Mutations in a nanobody designed against methylmalonyl-CoA epimerase

The target is methylmalonyl-CoA epimerase, or possibly one domain of it, from an unclassified member of candidate division Zixibacteria.

Target sequence: MIEKIAHIGIAVRDIEKHLSLYRDVMGMKVGERVKVPDQGVEVVFLETGDTKIELLQPLNEDANINKFLEKRGEGQHHICLEVDDIEAELRKLEENGIQLIDKKPRKGACGEMVAFLHPKSTGGVLIELEQKKK

Starting nanobody, numbered sequentially along the chain: QVQLQESGGGLVQAGGSLRLSCAAAGRMDSNWNIGWFRQAPGKEREFVGTMKWVTGSTYYADSVKGRFIISRDNAKNTVYLQMNSLKPEDTAVYYCAALYFNEYGVSVEAYWGQGTQVTVSS

Co-folded model of the target and the binder:
């Protein structure tokens, strides 16, 4: 079952420049900051009630997310939905003909199990599922 | 369709060096990285380093930075992991992986080798 929006991911060129808005002007609390080397990104979470904003920055000029930034600029990258049972949700999605990027969960930036849906099946929105803690 | 085969693993004394090879078969372009990962017994697979296929640009995990070097022989379609100043903590099965990235910069396909054992004795 989809529980809530866990976070909205925003691709940026420089996290610190965007923290001047989110942290310093808007007063948002800055959460975890984590490197995800196999995806070529560094991320930082901004707390907003029961959900978060996730800023994603390239680790270097050759990181693959730069392809997104060059084509679309800075902006919304993905939506993450919290689920109670990620393996059950993936089975249900696959049985209903939804294309998956990840047929099995993989470890996300903060250690939670995650899986991506293919944007072809979602109208071009990159959707991430994240296993609810506990 | 990419096929990968690791080789070059073995037993080595702490402080020593070892060179792993990853023979790649298949077509890869600017959307591909070759990565090295490792898995010690009873632990999860961890990232070691990656190289962008076309440019050769590399990025390493902090635990191996300065000791491990990824390189490529374009003529043989082979990627290497040169491991220097080896520690017992480097003992693991080492895997190479070919990762394909979509227009969002997210890996959407991954092809894994079978793994090669590296054992570092003290």
């Amino acid at each position: 079952m989809i529980e809530k929006i866990a976070h909205i991911g925003i691709a940026v060129r420089d996290i610190e420049k965007h923290l001047s808005l989110y942290r310093d002007v808007m007063g948002m609390k800055v959460g975890e900051r984590v490197k995800v080397p196999d995806q070529g990104v560094e991320v930082v979470f901004l707390e907003t009630g029961d959900t978060k904003i996730e800023l994603l920055q390239p680790l270097n000029e050759d990181a693959n997310i730069n392809k997104f930034l060059e084509k679309r600029g800075e902006g919304q990258h993905h939506i993450c939905l919290e689920v109670d049972d990620i393996e059950a949700e993936l089975r249900k999605l696959e049985e209903n003909g939804i294309q998956l990027i990840d047929k099995k969960p993989r470890k996300g930036a903060c250690g939670e199990m995650v899986a991506f849906l293919h944007p072809k099946s979602t109208g071009g929105v990159l959707i991430e599922l994240e296993q609810k803690k506990k | 369709q990419v096929q990968l085969q690791e080789s070059g693993g073995g037993l080595v004394q702490a402080g020593g060096s070892l060179r792993l090879s990853c023979a790649a078969a298949g077509r890869m372009d600017s959307n591909w990285n070759i990565g090295w990962f490792r898995q010690a017994p009873g632990k999860e697979r961890e990232f070691v380093g990656t190289m962008k296929w076309v440019t050769g640009s590399t990025y390493y995990a902090d635990s191996v930075k300065g000791r491990f070097i990824i390189s490529r022989d374009n003529a043989k379609n082979t990627v290497y992991l040169q491991m220097n100043s080896l520690k017992p903590e480097d003992t693991a099965v080492y895997y190479c992986a070919a990762l394909y990235f979509n227009e969002y910069g997210v890996s959407v396909e991954a092809y894994w080798g079978q793994g090669t054992q590296v054992t570092v004795s003290s």

All structures, and all gains or losses in binding, are computed rather than measured.

The first mutant, Y59R in CDR2, is predicted to impair binding greatly. The tyrosine rests against target P37 and L59, whereas arginine hydrogen bonds to the P37 backbone and leans on target G40. The new bond may not repay the lost aromatic packing, and the starting sequence remains the working design.

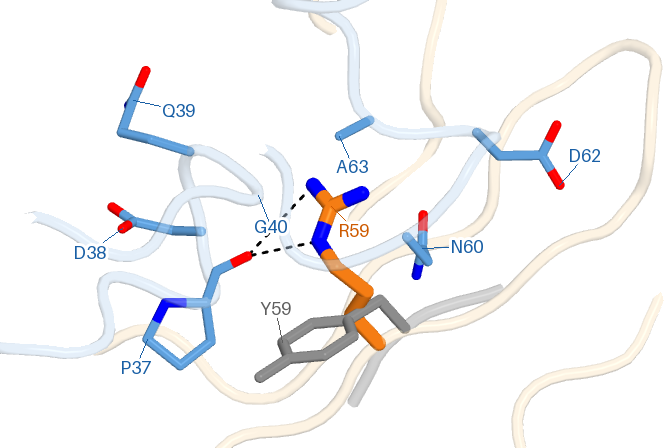
Y59R near target P37, D38 and G40, with the old side chain gray, the new one orange and target residues blue. Throughout, dashed lines are the polar contacts of just the one model drawn; the text counts only contacts that most of the models share.

L99R in CDR3 is predicted to improve binding and is carried forward. Leucine only grazes target D38, but arginine hydrogen bonds to its backbone, and a positive charge plausibly suits this acidic neighbor. Binder T55 and E103 also gain bonds to target D62 and F68, respectively, while binder F37 leaves target D38 and binder S107 loses its bond to target Q39.

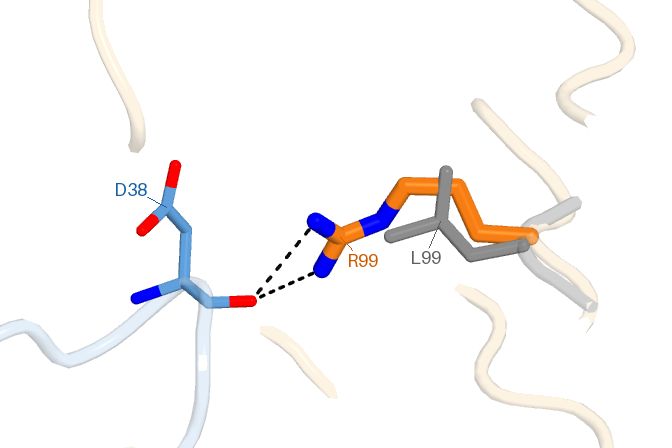
L99R beside target D38.

With Y104D in CDR3, predicted binding is impaired. The tyrosine nestles among target F68, R72, H77, P119 and L126, hydrogen bonding to R72 and the G124 backbone. Aspartate retains only the L126 contact and a bond from its own backbone to H77, and is probably too short and polar for this pocket.

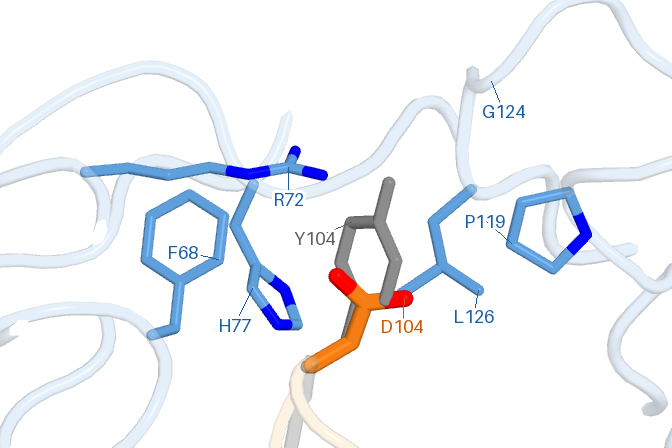
Y104D among target F68, R72, H77, P119, G124 and L126.

The CDR2 mutation S57Y is also expected to impair binding. Serine hydrogen bonds to target D62, while tyrosine lies against target N60 and D62 without that bond. The ring may be too bulky beside this loop.

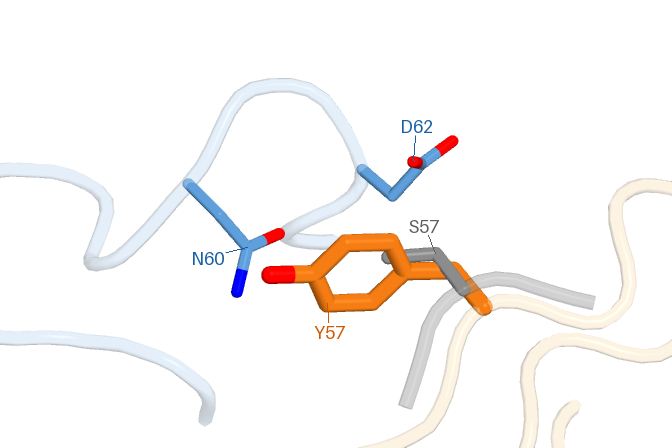
S57Y beside target N60 and D62.

S57G leaves predicted binding essentially unchanged and is not retained. Glycine has little contact with target D62, binder T55 disengages from that residue, and binder K52 loses its bond to target N64, although binder F37 returns to target D38. The serine's bond thus seems dispensable, which points to size as the tyrosine's drawback.

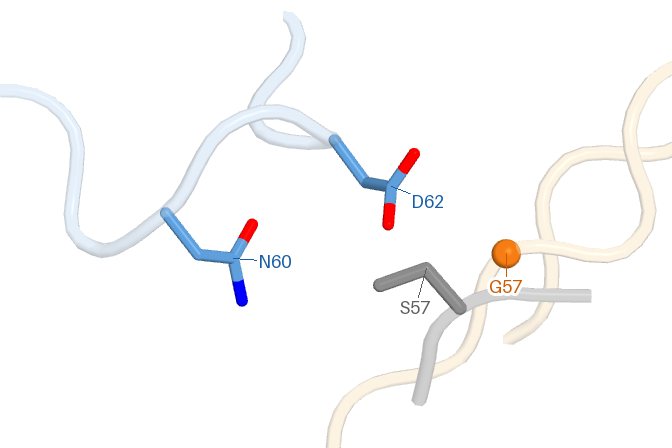
S57G beside target N60 and D62.

S30Q in CDR1 is predicted to be about neutral, so the working design keeps its serine. That residue has no stable target contact, and the longer glutamine merely brushes target N64.

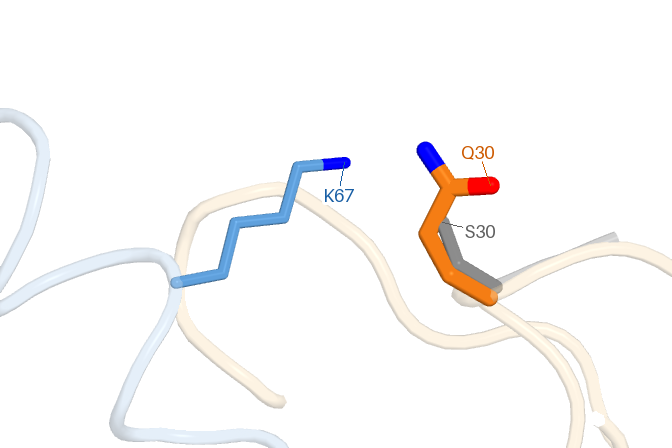
S30Q near target K67.

Y104M is predicted to impair binding. Methionine still touches target F68, H77 and L126 and keeps the backbone bond to H77, but gives up R72, P119 and G124. Hydrophobicity alone appears insufficient in a pocket that engages both the tyrosine's ring and its hydroxyl.

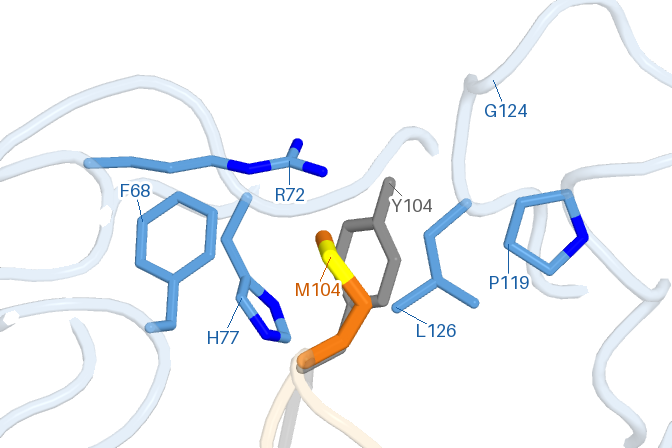
Y104M among target F68, R72, H77, P119, G124 and L126.

V106E in CDR3 impairs predicted binding severely. Like valine, glutamate contacts target F116, and it adds a salt bridge to target R106, but binder S107 loses its backbone bond to that arginine. Placing a charge against a hydrophobic surface probably costs more than the bridge returns.

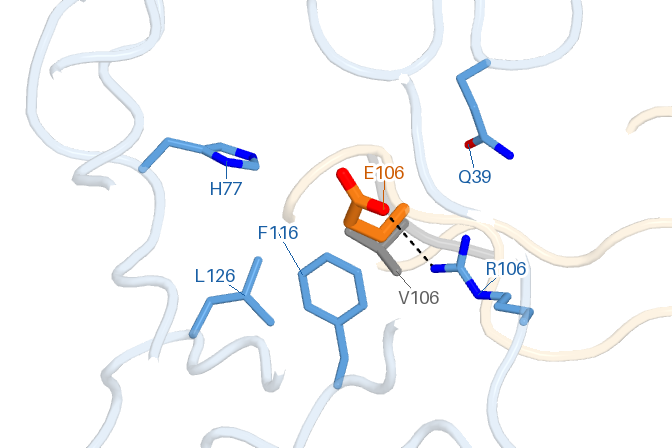
V106E near target R106, F116 and L126.

The combination S57G+Y59R+S107T is predicted to improve binding and becomes the working design. Binder R59 hydrogen bonds to the backbone of target P37, D38 and D62, G57 makes little contact, and T107 preserves the serine's backbone bond to target R106. Binder R99 trades its bond with the target D38 backbone for a salt bridge, and binder F101 settles against target K67, while binder K52 loses its bond to target N64. Since Y59R fared badly in the starting sequence, its value seems to depend on context. Glycine may give it room, but no mutation can be credited separately here.

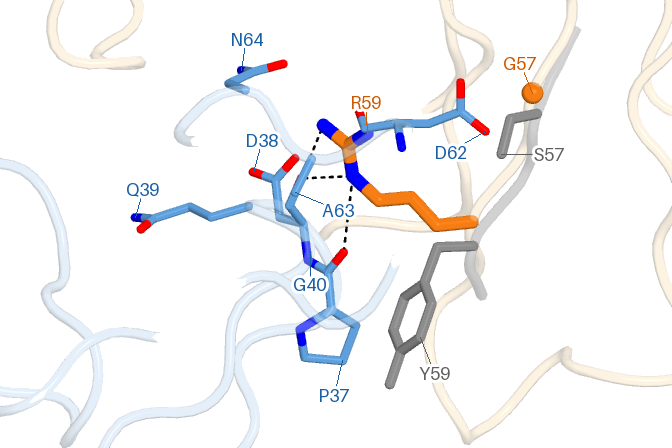
Y59R and S57G near target P37, D38, G40 and D62.

R99K+V106I+A110E is expected to impair binding. Lysine keeps the salt bridge to target D38, isoleucine keeps target F116 while exchanging target I101 for L126, and neither residue at binder position 110 makes a lasting contact. These modest differences do not reveal which mutation is responsible.

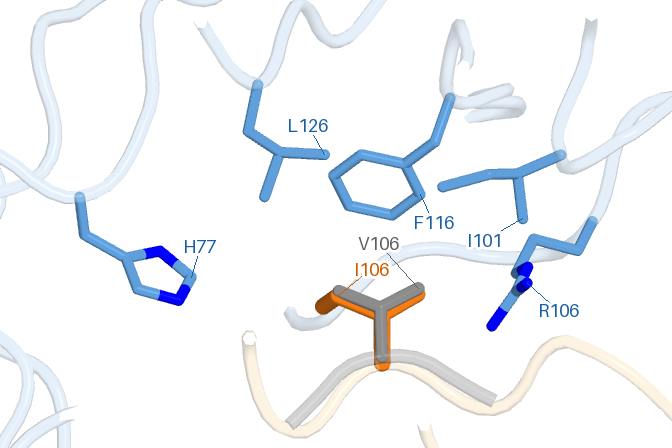
V106I near target I101, F116 and L126.

For R99F, the prediction is greatly impaired binding. The salt bridge to target D38 disappears, and phenylalanine finds no stable contact in its place. As with the original leucine, a nonpolar side chain seems to offer this aspartate little.

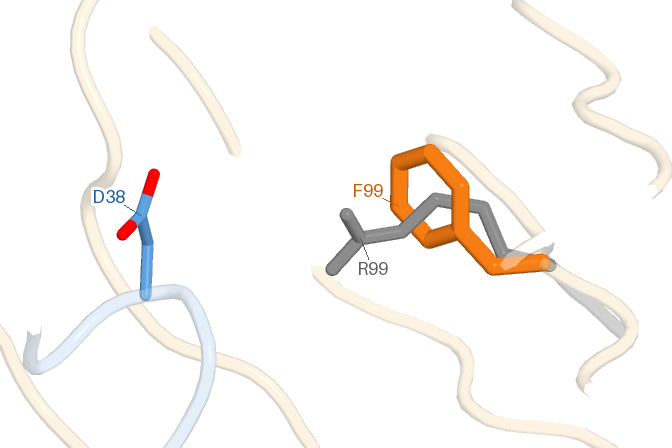
R99F beside target D38.

N31K in CDR1 is predicted to impair binding. Asparagine hydrogen bonds to target K67, whereas lysine makes no persistent contact, and binder F101 also parts from K67. Repulsion between the lysines is a plausible cause.

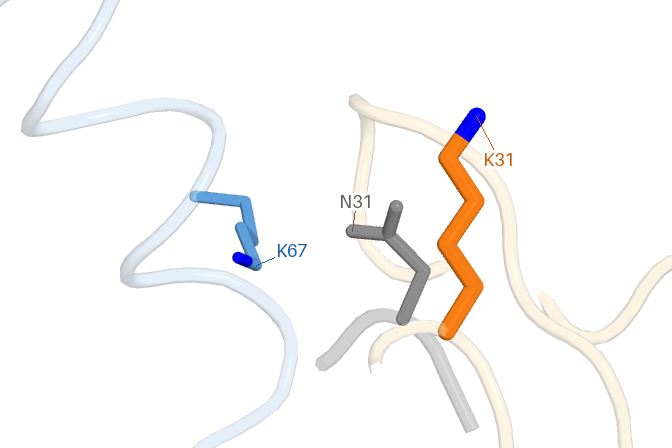
N31K beside target K67.

The reversion R59Y impairs predicted binding. Arginine's bonds to the backbone of target P37, D38 and D62 give way to a bond with the target G40 backbone and packing against G40 and N60. Although the binder's own D62 gains a salt bridge to target K35, binder R99 loses its bridge to target D38, returning to a backbone bond. In this background, arginine at 59 may help hold its neighbors in place.

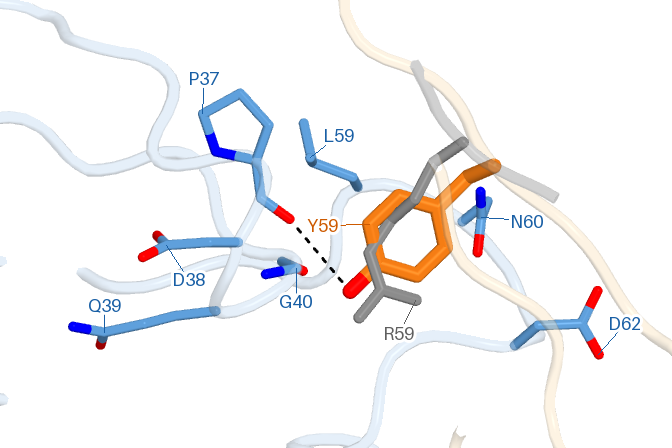
R59Y near target P37, D38, G40, N60 and D62.

K52H in CDR2 is predicted to improve binding and joins the working design. Lysine lies against target D62, which histidine scarcely reaches. The backbone of binder G105 gains a bond to target N64, while binder R59 loses its bond to the target D62 backbone. The benefit may be indirect, as the histidine's own contacts do not explain it.

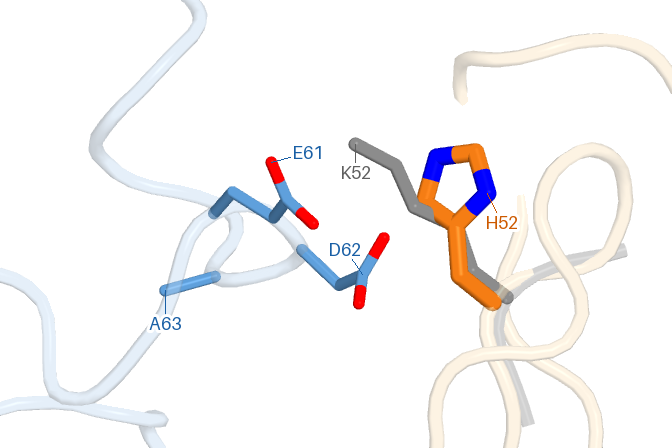
K52H near target E61, D62 and A63.

T55S+G57E+R99Y is expected to impair binding substantially. Serine preserves the threonine's bond to target D62, but glutamate brings a like charge close to that aspartate, and tyrosine forfeits the salt bridge to target D38. Bonds from binder N33 and G105 to target N64, and from binder R59 to target D38, also vanish. Repulsion and the lost bridge are both likely contributors, though their shares are unknown.

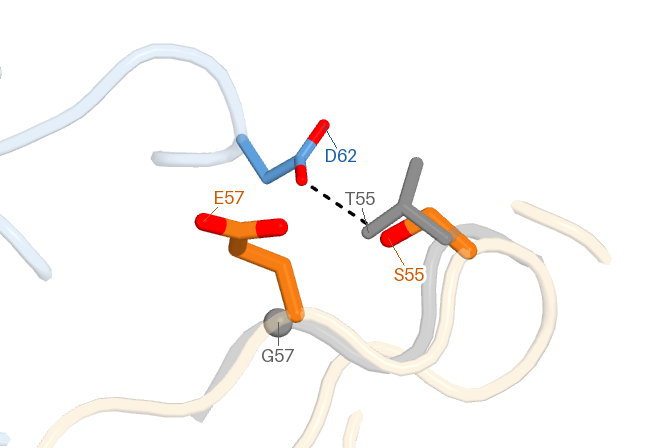
G57E and T55S beside target D62.

Predicted binding is impaired by E103W in CDR3. Tryptophan keeps the glutamate's backbone-to-backbone bond with target F68 and adds packing against target F68, K71 and R72, while binder S30 gains a bond to target K67. However, binder Y104 loses hold of target R72, and binder G105 of target N64. The large ring apparently disturbs contacts more valuable than those it adds.

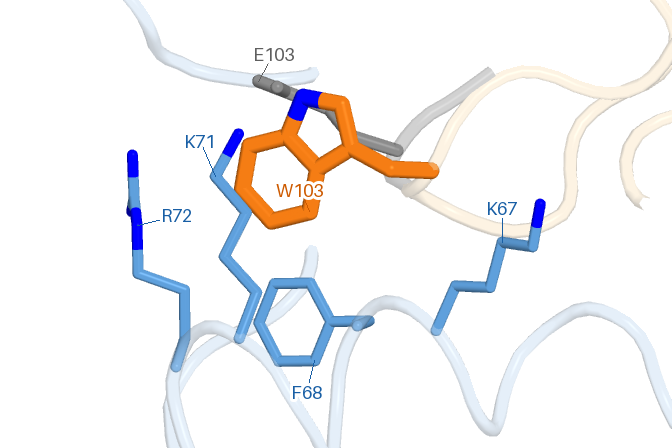
E103W near target F68, K71 and R72.

R59Y, now alongside binder H52, is again predicted to impair binding. Tyrosine touches target P37 and G40 but lacks arginine's bonds to the P37 and D38 backbone. Binder T58 gains a backbone bond to target N60, while binder G105 loses its bond to target N64. The arginine's polar contacts seem to be worth more here than aromatic packing.

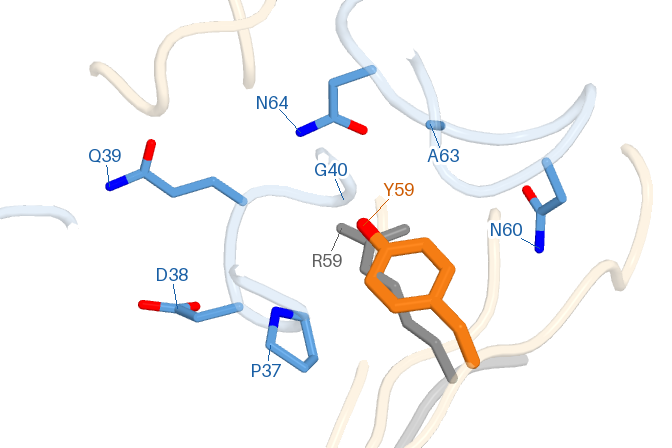
R59Y near target P37, D38, G40 and N60.

The best design overall carries K52H+S57G+Y59R+L99R+S107T. It is predicted to bind far better than the starting nanobody, with a confidently modelled interface.

Final sequence: QVQLQESGGGLVQAGGSLRLSCAAAGRMDSNWNIGWFRQAPGKEREFVGTMHWVTGGTRYADSVKGRFIISRDNAKNTVYLQMNSLKPEDTAVYYCAARYFNEYGVTVEAYWGQGTQVTVSS

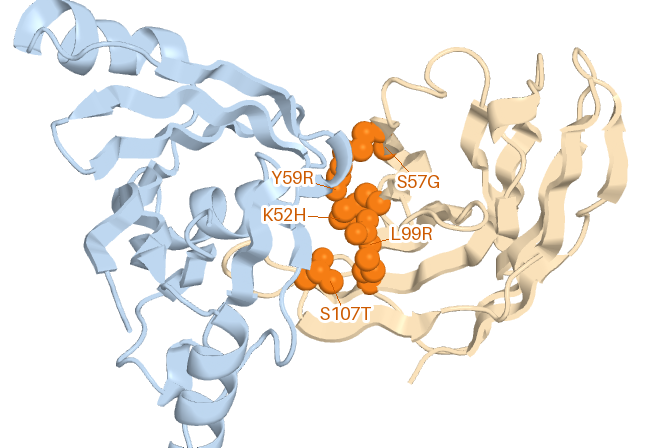
The final complex, with the target pale blue, the binder pale orange and side chains that differ from the start as orange spheres.

The predictions favor a binder that fills the pocket around target F68, R72, H77, P119 and L126 with tyrosine at 104 and meets target F116 with a compact hydrophobic residue such as valine at 106. Target D38 calls for a positive partner, preferably arginine at 99. Arginine at 59 suits the adjoining target backbone, but is favored only in designs that also carry G57, R99 and T107. Near target D62, the preferred set is histidine at 52, a hydroxyl at 55 and a small residue at 57, while target K67 suits a neutral hydrogen-bonding partner such as asparagine at 31. Binder N33, E44, F47, F101 and V108 also contact the target, but their alternatives are untested.

The predictions disfavor aromatic residues at binder positions 57 and 99, lysine facing target K67, glutamate against target F116 and, less certainly, an acid beside target D62. They also argue against bulk at 103, where added contact comes at the expense of the neighboring tyrosine's hold on the pocket.